# Editing a nanobody against a DUF1819 family protein

The target was a DUF1819 family protein from Coriobacteriia.

Target sequence: MTGNERQKYSLSFTSIGARRLETAEVARAFVETSDWAEVRRRIVEDDIISLNKESTRKRVGAEIIKRLKMLDADELAFLADAIDDDQLAMTWLAICRTYQVLYSFSTDVVAARFSNMVPDVPRTAWAAFVDEQSVDHPELSRLTEKSLKQLEFRAFGMLRECRLLDNAGNITPLYPSLRFADLIRERAPQDIELFPKAGVLL

Starting nanobody, numbered sequentially: QVQLVESGGGLVRTGGSLRLSCAASGSISGILAMKWYRQAPGLQREWIATIPTFPYPYYASSVEGRFTGSRENEETVYLYLNNLEPEDTAVYYCEVVISDSIDDYWGQGTQVTVSS

Predicted starting complex, target first:
Amino acid sequence: MTGNERQKYSLSFTSIGARRLETAEVARAFVETSDWAEVRRRIVEDDIISLNKESTRKRVGAEIIKRLKMLDADELAFLADAIDDDQLAMTWLAICRTYQVLYSFSTDVVAARFSNMVPDVPRTAWAAFVDEQSVDHPELSRLTEKSLKQLEFRAFGMLRECRLLDNAGNITPLYPSLRFADLIRERAPQDIELFPKAGVLL
Amino acid sequence: QVQLVESGGGLVRTGGSLRLSCAASGSISGILAMKWYRQAPGLQREWIATIPTFPYPYYASSVEGRFTGSRENEETVYLYLNNLEPEDTAVYYCEVVISDSIDDYWGQGTQVTVSS
């Protein structure tokens, strides 16, 4: 994980949240068209994600497309038809493949605490994690207090939107289908570690 | 503005090895991953490997254990093809995923031919 990786963390996940329903709709559009340019046109012109302002559709659409480019065609096809916990799990997977800080937090803190029978993720766990990550990622140290709070607020918001945390900060595992588990084990078995292990993910 | 060049293909015997490379050039900022695909004649393009900037490469089950990806630098990755079989004969393509562009960037491909 560490060592020669000195690429700056992208922290732009603060722009839109998890957007699980819009994410699934964009995945469906890509499965239908196999053409990200046409998907962009549908988002902006045909408003397939149901957002009032064109500027919002452009911004949200671009972020979702970026996240979904981290999935392969079979993963996108699965997401396009996914419901319930499968949809949430695929959404979180795409986010974490895009944002290394969230990937690491999900594996090293959220899923790890669940495996160790620690039931919650307090804001102090996020703060400690960010301090630890700052050793190899000095861009985190250069953020203002306001920006750090925004990162925290958005990170926890997305975990709640994906139902990986409840409103009290307790870890709530997802129960995706066997099809989800088989797909990820075939593609990227280590990505199972993103999730608190329950049900078929054990 | 982004260009990809795959190289390293060729003719090898069954059991042989090759190293493919994919080099991105142009105005590149924020590469998230470089992905490998292959296409045999008459078949659809098959995803075989993803080499993300983090945390580690991952592979389709058809090549797991035989193919290994590595990143040389931000713009260049390798795919080591070991213990090649005739079924691995295909044109191998690289795709790059870039954080500030949602356009698709593909190379022209490099031919791998495995003889019995």

All structures and effects on binding described here were computed, not measured.

## The CDR2 tip and CDR3

The first step, Phe54→Ser in the nanobody's CDR2, was predicted to be harmful. Phenylalanine had packed against target Gln100 and Tyr103, whereas serine offered only a hydrogen bond to Gln100, apparently a poor trade for the ring. The starting design remained the baseline.

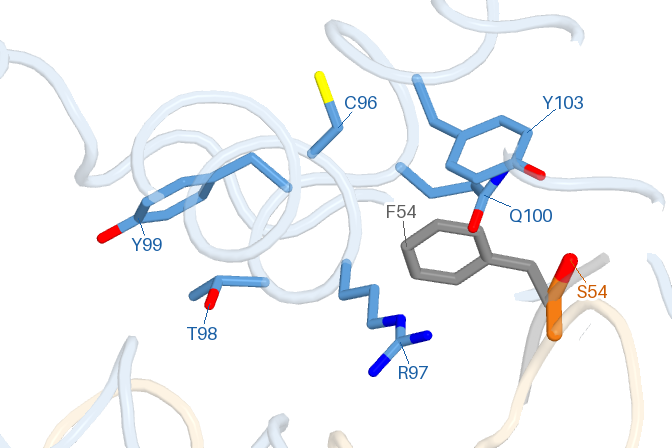
Phe54→Ser near target Gln100 and Tyr103, with the old side chain gray, the new one orange and target residues blue. The close-ups each come from a single predicted structure, whose polar contacts are dashed; the description keeps to bonds found in a majority of the models.

Phe54→Leu was computed to be strongly unfavorable. Leucine kept contact with target Gln100 but lay against Gln7 and Tyr9 instead of Tyr103. The pose shifted, and the binder's Pro55 also left Tyr103. Hydrophobicity alone did not seem to replace the ring.

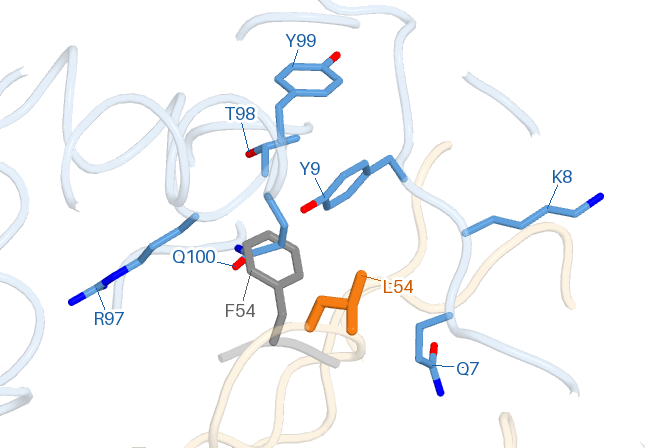
Phe54→Leu with target Gln7, Tyr9 and Gln100.

In CDR3, Ile102→Val was predicted to be harmless, though with no gain, and was not kept. The shorter side chain packed on target Ala62 instead of Arg40 and Ile65. Its backbone still hydrogen-bonded to Arg40, but no longer to Lys69.

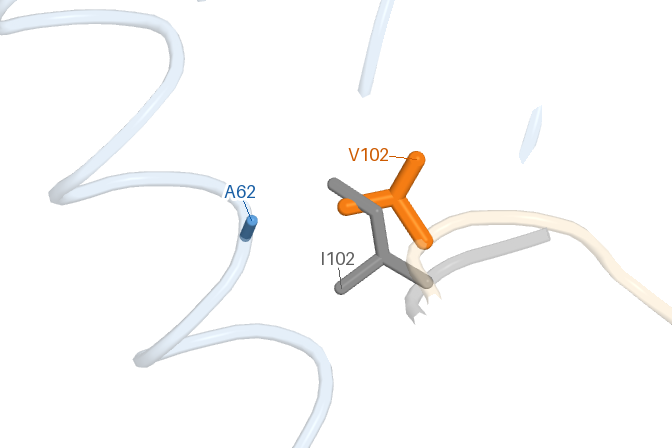
Ile102→Val beside target Ala62, with the old binder laid onto the new pose.

## CDR1, CDR2 and the acidic end of CDR3

Leu32→Trp/Asp104→Trp was predicted to be very harmful, and the complex could not be placed reliably. Leu32 in CDR1 had rested on target Lys66 and Met70, while Asp104 had formed a salt bridge with Lys69. Added bulk, lost charge or both could have been responsible.

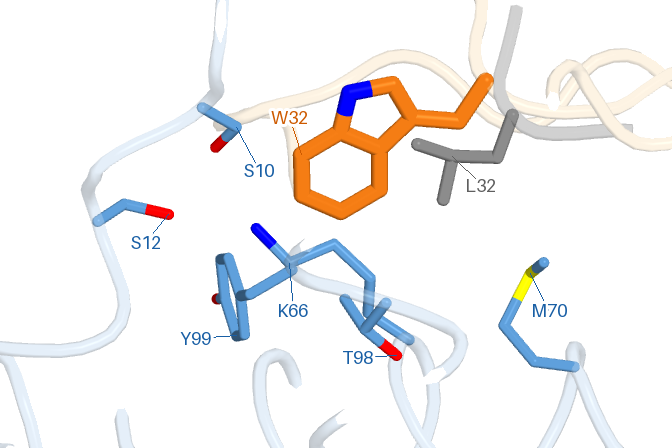
Leu32→Trp near target Lys66, Met70 and Thr98.

The pair Phe54→Leu/Tyr56→Gly was computed to be unfavorable. Leucine only grazed target Gln100 and Tyr103, and glycine gave up tyrosine's hydrogen bonds to Gln190 and Asp191, although the binder's Tyr58 picked up Asp191. The penalty was smaller than for leucine alone, hinting that the glycine was not the problem.

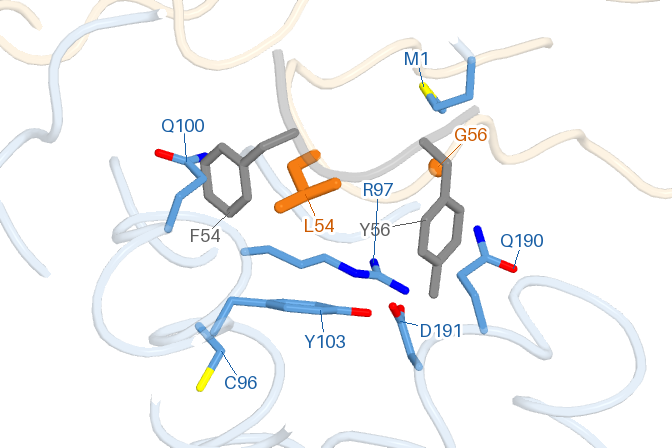
Phe54→Leu/Tyr56→Gly with target Gln100, Tyr103, Gln190 and Asp191.

Phe54→Met was predicted to be very harmful. Like leucine in the single edit, methionine contacted target Tyr9 and Gln100 and no longer packed on Tyr103. A flexible chain probably could not reproduce the ring's broad, flat face.

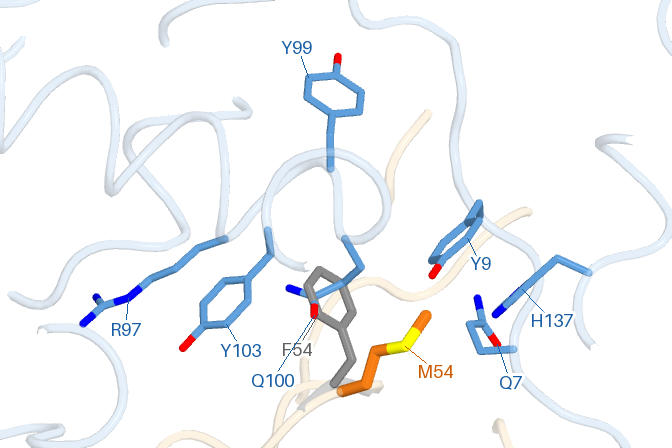
Phe54→Met among target Tyr9, Gln100 and Tyr103.

The next step, Asp103→Met/Asp104→Asn, was computed to be unfavorable. The aspartates had formed salt bridges with target Arg40 and Lys69, respectively. Methionine instead packed on Ala37, and asparagine made only glancing contacts. This basic patch appeared to want a negative charge, though neither edit was tested alone.

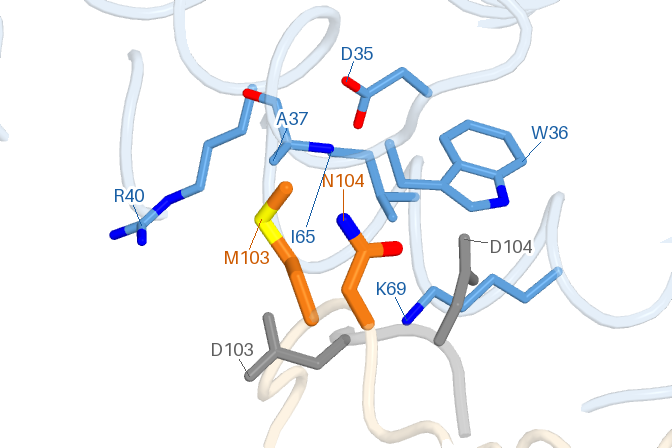
Asp103→Met/Asp104→Asn near target Ala37, Arg40 and Lys69.

## Around the CDR2 loop

On its own, Tyr56→Gly was predicted to be helpful and became the baseline. Tyrosine's packing on target Gln190 and its hydrogen bonds to Gln190 and Asp191 disappeared. However, the binder's Tyr58 switched its hydrogen bond from target Arg97 to Asp191, and framework Ser61 gained one to target Glu186. Removing a large side chain may have let its neighbors settle more comfortably.

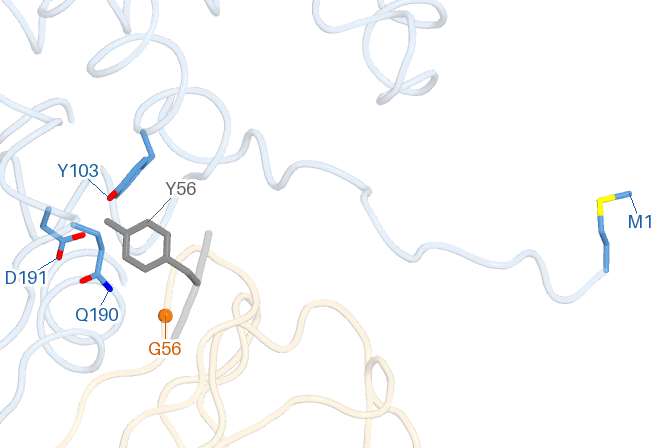
Tyr56→Gly beside target Gln190 and Asp191.

A neighboring edit, Pro52→Gly, was computed to be unfavorable. Proline had only brushed target Met70, and glycine made no lasting contact. The binder's Ser61 also lost its bond to target Glu186. Proline's rigidity may have helped shape the loop.

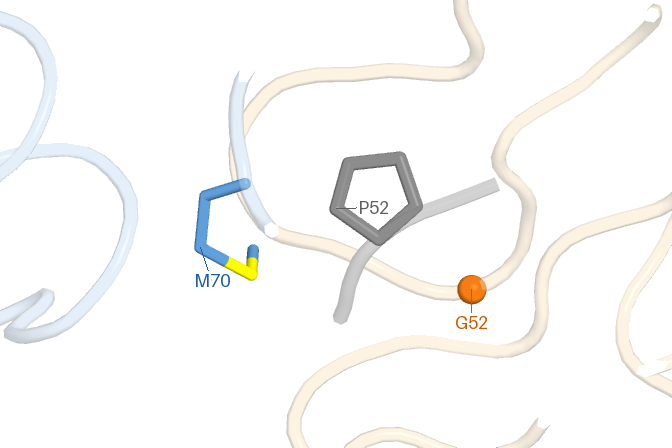
Pro52→Gly near target Met70.

Phe54→Met/Tyr59→Phe was predicted to be very harmful. Methionine retained only Gln100 of the ring's target partners Tyr99, Gln100 and Tyr103, while either residue at position 59 scarcely reached target Arg187. The earlier result for methionine alone made it the likelier cause.

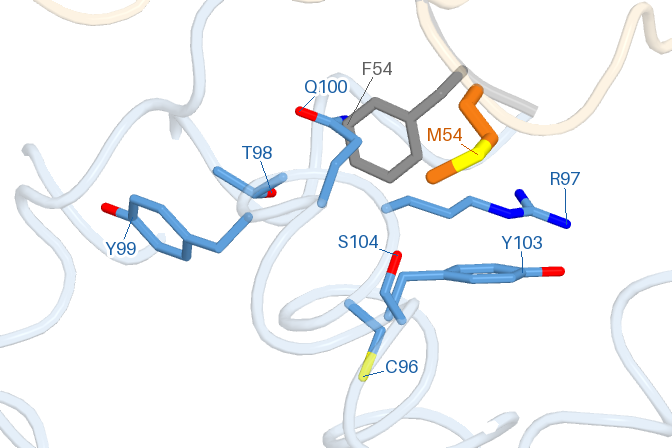
Phe54→Met with target Tyr99, Gln100 and Tyr103.

## The target's Lys66 to Asp72 stretch and its surroundings

In CDR3, Ser99→Gly was computed to be unfavorable, although its backbone hydrogen bond to target Lys66 survived. Elsewhere, the binder's Trp47, Ser61 and Ile102 lost contacts with target Arg187, Glu186 and Ile65, respectively. Glycine may have loosened the loop, but the local contacts did not explain the result.

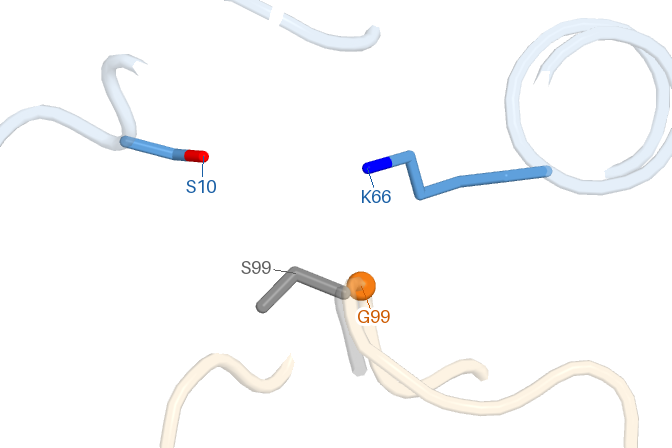
Ser99→Gly near target Ser10 and Lys66.

Thr53→Val/Tyr58→Arg was predicted to be very helpful and was carried into the baseline. Valine packed on target Gln7, where threonine had lacked a stable contact. Arginine gave up tyrosine's contacts with Asp191 but formed a salt bridge with Asp72 and a hydrogen bond to the Met70 backbone. It also packed along Arg97, Arg187 and Ala188, despite sitting near Arg97's like charge.

The binder's Thr50 gained a hydrogen bond to target Asp72 as well. Pairing that acid with a long, positive side chain plausibly contributed, but the two edits were never separated.

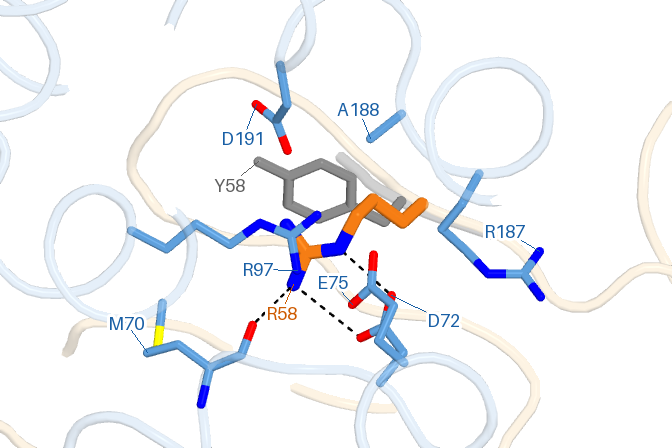
Tyr58→Arg among target Met70, Asp72, Arg97 and Arg187.

Leu32→Met/Thr50→Pro was computed to be strongly unfavorable and yielded no trustworthy binding arrangement. Leucine had packed on target Met70, and threonine had bonded to Asp72. Proline lacks that hydroxyl and might have distorted the strand leading into CDR2, though methionine could not be ruled out.

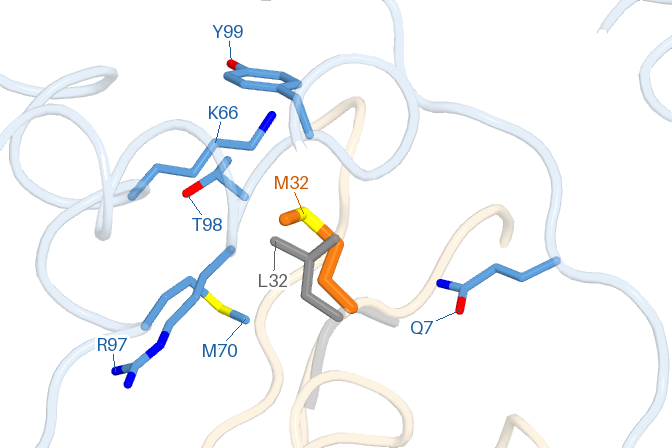
Leu32→Met near target Lys66, Met70 and Thr98.

Pro55→Leu/Ser99→Trp was predicted to be harmless but no better, so the baseline stood. Leucine kept target Tyr103 and exchanged Gln190 for Arg97. Tryptophan preserved the backbone bond to Lys66 and added packing on Lys8, Tyr9 and Ser10. Losses elsewhere, including the backbone bond from the binder's Ile31 to target Gln7, may have offset the gains.

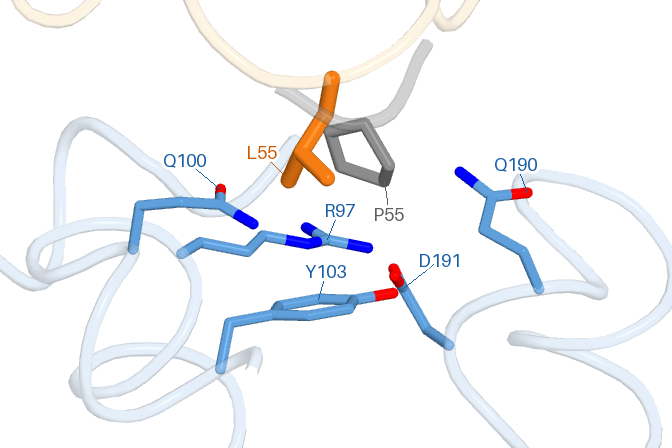
Pro55→Leu with target Arg97, Tyr103 and Gln190.

Thr50→Asn was computed to be strongly unfavorable, even though asparagine still hydrogen-bonded to target Asp72. The binder's Ser61, Val97 and Ile102 lost contacts with target Glu186, Met70 and Lys66, respectively. Threonine's compact, branched shape may have mattered beyond its hydrogen bond.

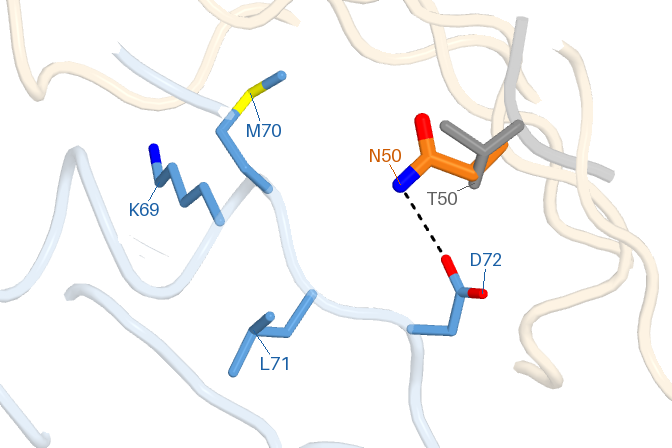
Thr50→Asn beside target Leu71 and Asp72.

Val97→Ile/Ile102→Ala was predicted to be helpful and was adopted. Isoleucine at 97 packed on target Lys69 and Met70, as valine had, perhaps more snugly. Alanine shed packing on Arg40 and Lys66 but kept Ala62, Ile65 and the backbone bonds to Arg40 and Lys69. The salt bridge to target Arg40 passed from the binder's Asp103 to Asp104. Neither edit could be credited alone.

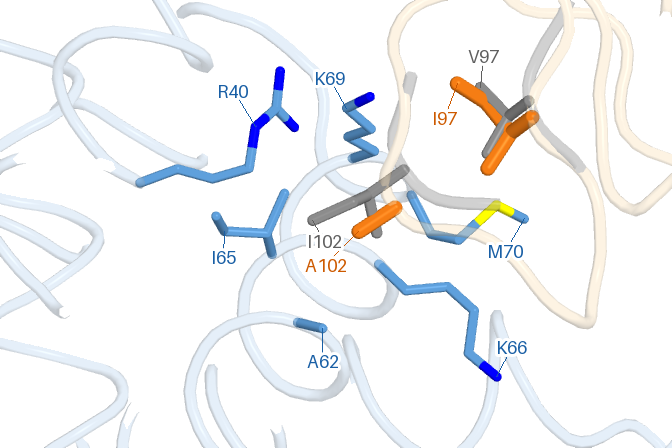
Val97→Ile/Ile102→Ala with target Arg40, Ala62, Ile65, Lys69 and Met70.

## What the target favors

The best design carried Thr53→Val/Tyr56→Gly/Tyr58→Arg/Val97→Ile/Ile102→Ala. It was predicted to bind far better than the starting nanobody, with a confidently modelled interface.

Final sequence: QVQLVESGGGLVRTGGSLRLSCAASGSISGILAMKWYRQAPGLQREWIATIPVFPGPRYASSVEGRFTGSRENEETVYLYLNNLEPEDTAVYYCEVIISDSADDYWGQGTQVTVSS

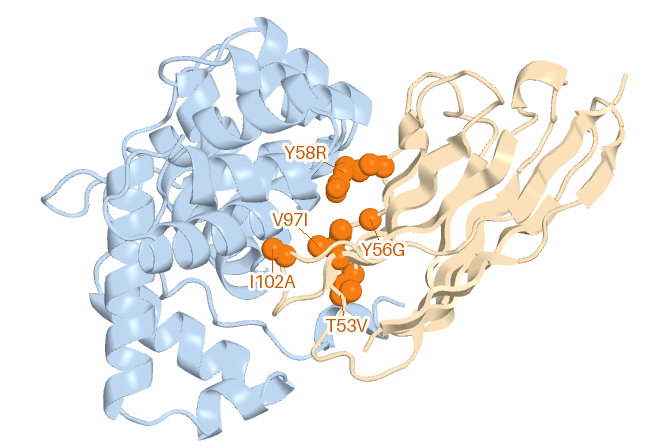
The whole final complex, with the target pale blue, the binder pale orange and side chains that differ from the start as orange spheres.

In CDR2, the predictions favored phenylalanine at binder position 54, against target Gln100 and Tyr103, and glycine over tyrosine at 56. Target Asp72 was best served by the binder's Thr50 and Arg58, the latter introduced together with Val53.

Around target Met70, the favored surface was hydrophobic, formed by the binder's Leu32, Ala33 and Ile97. Target Arg40 and Lys69 suited an acidic end to CDR3, with Asp104 bridging both. Binder position 102 contributed backbone hydrogen bonds and needed no large side chain.

The predictions argued against serine, leucine or methionine at 54, asparagine at 50, glycine at 52 or 99, and neutralizing both CDR3 aspartates at 103 and 104. Both paired edits that replaced Leu32 also fared badly, although its own share remained uncertain.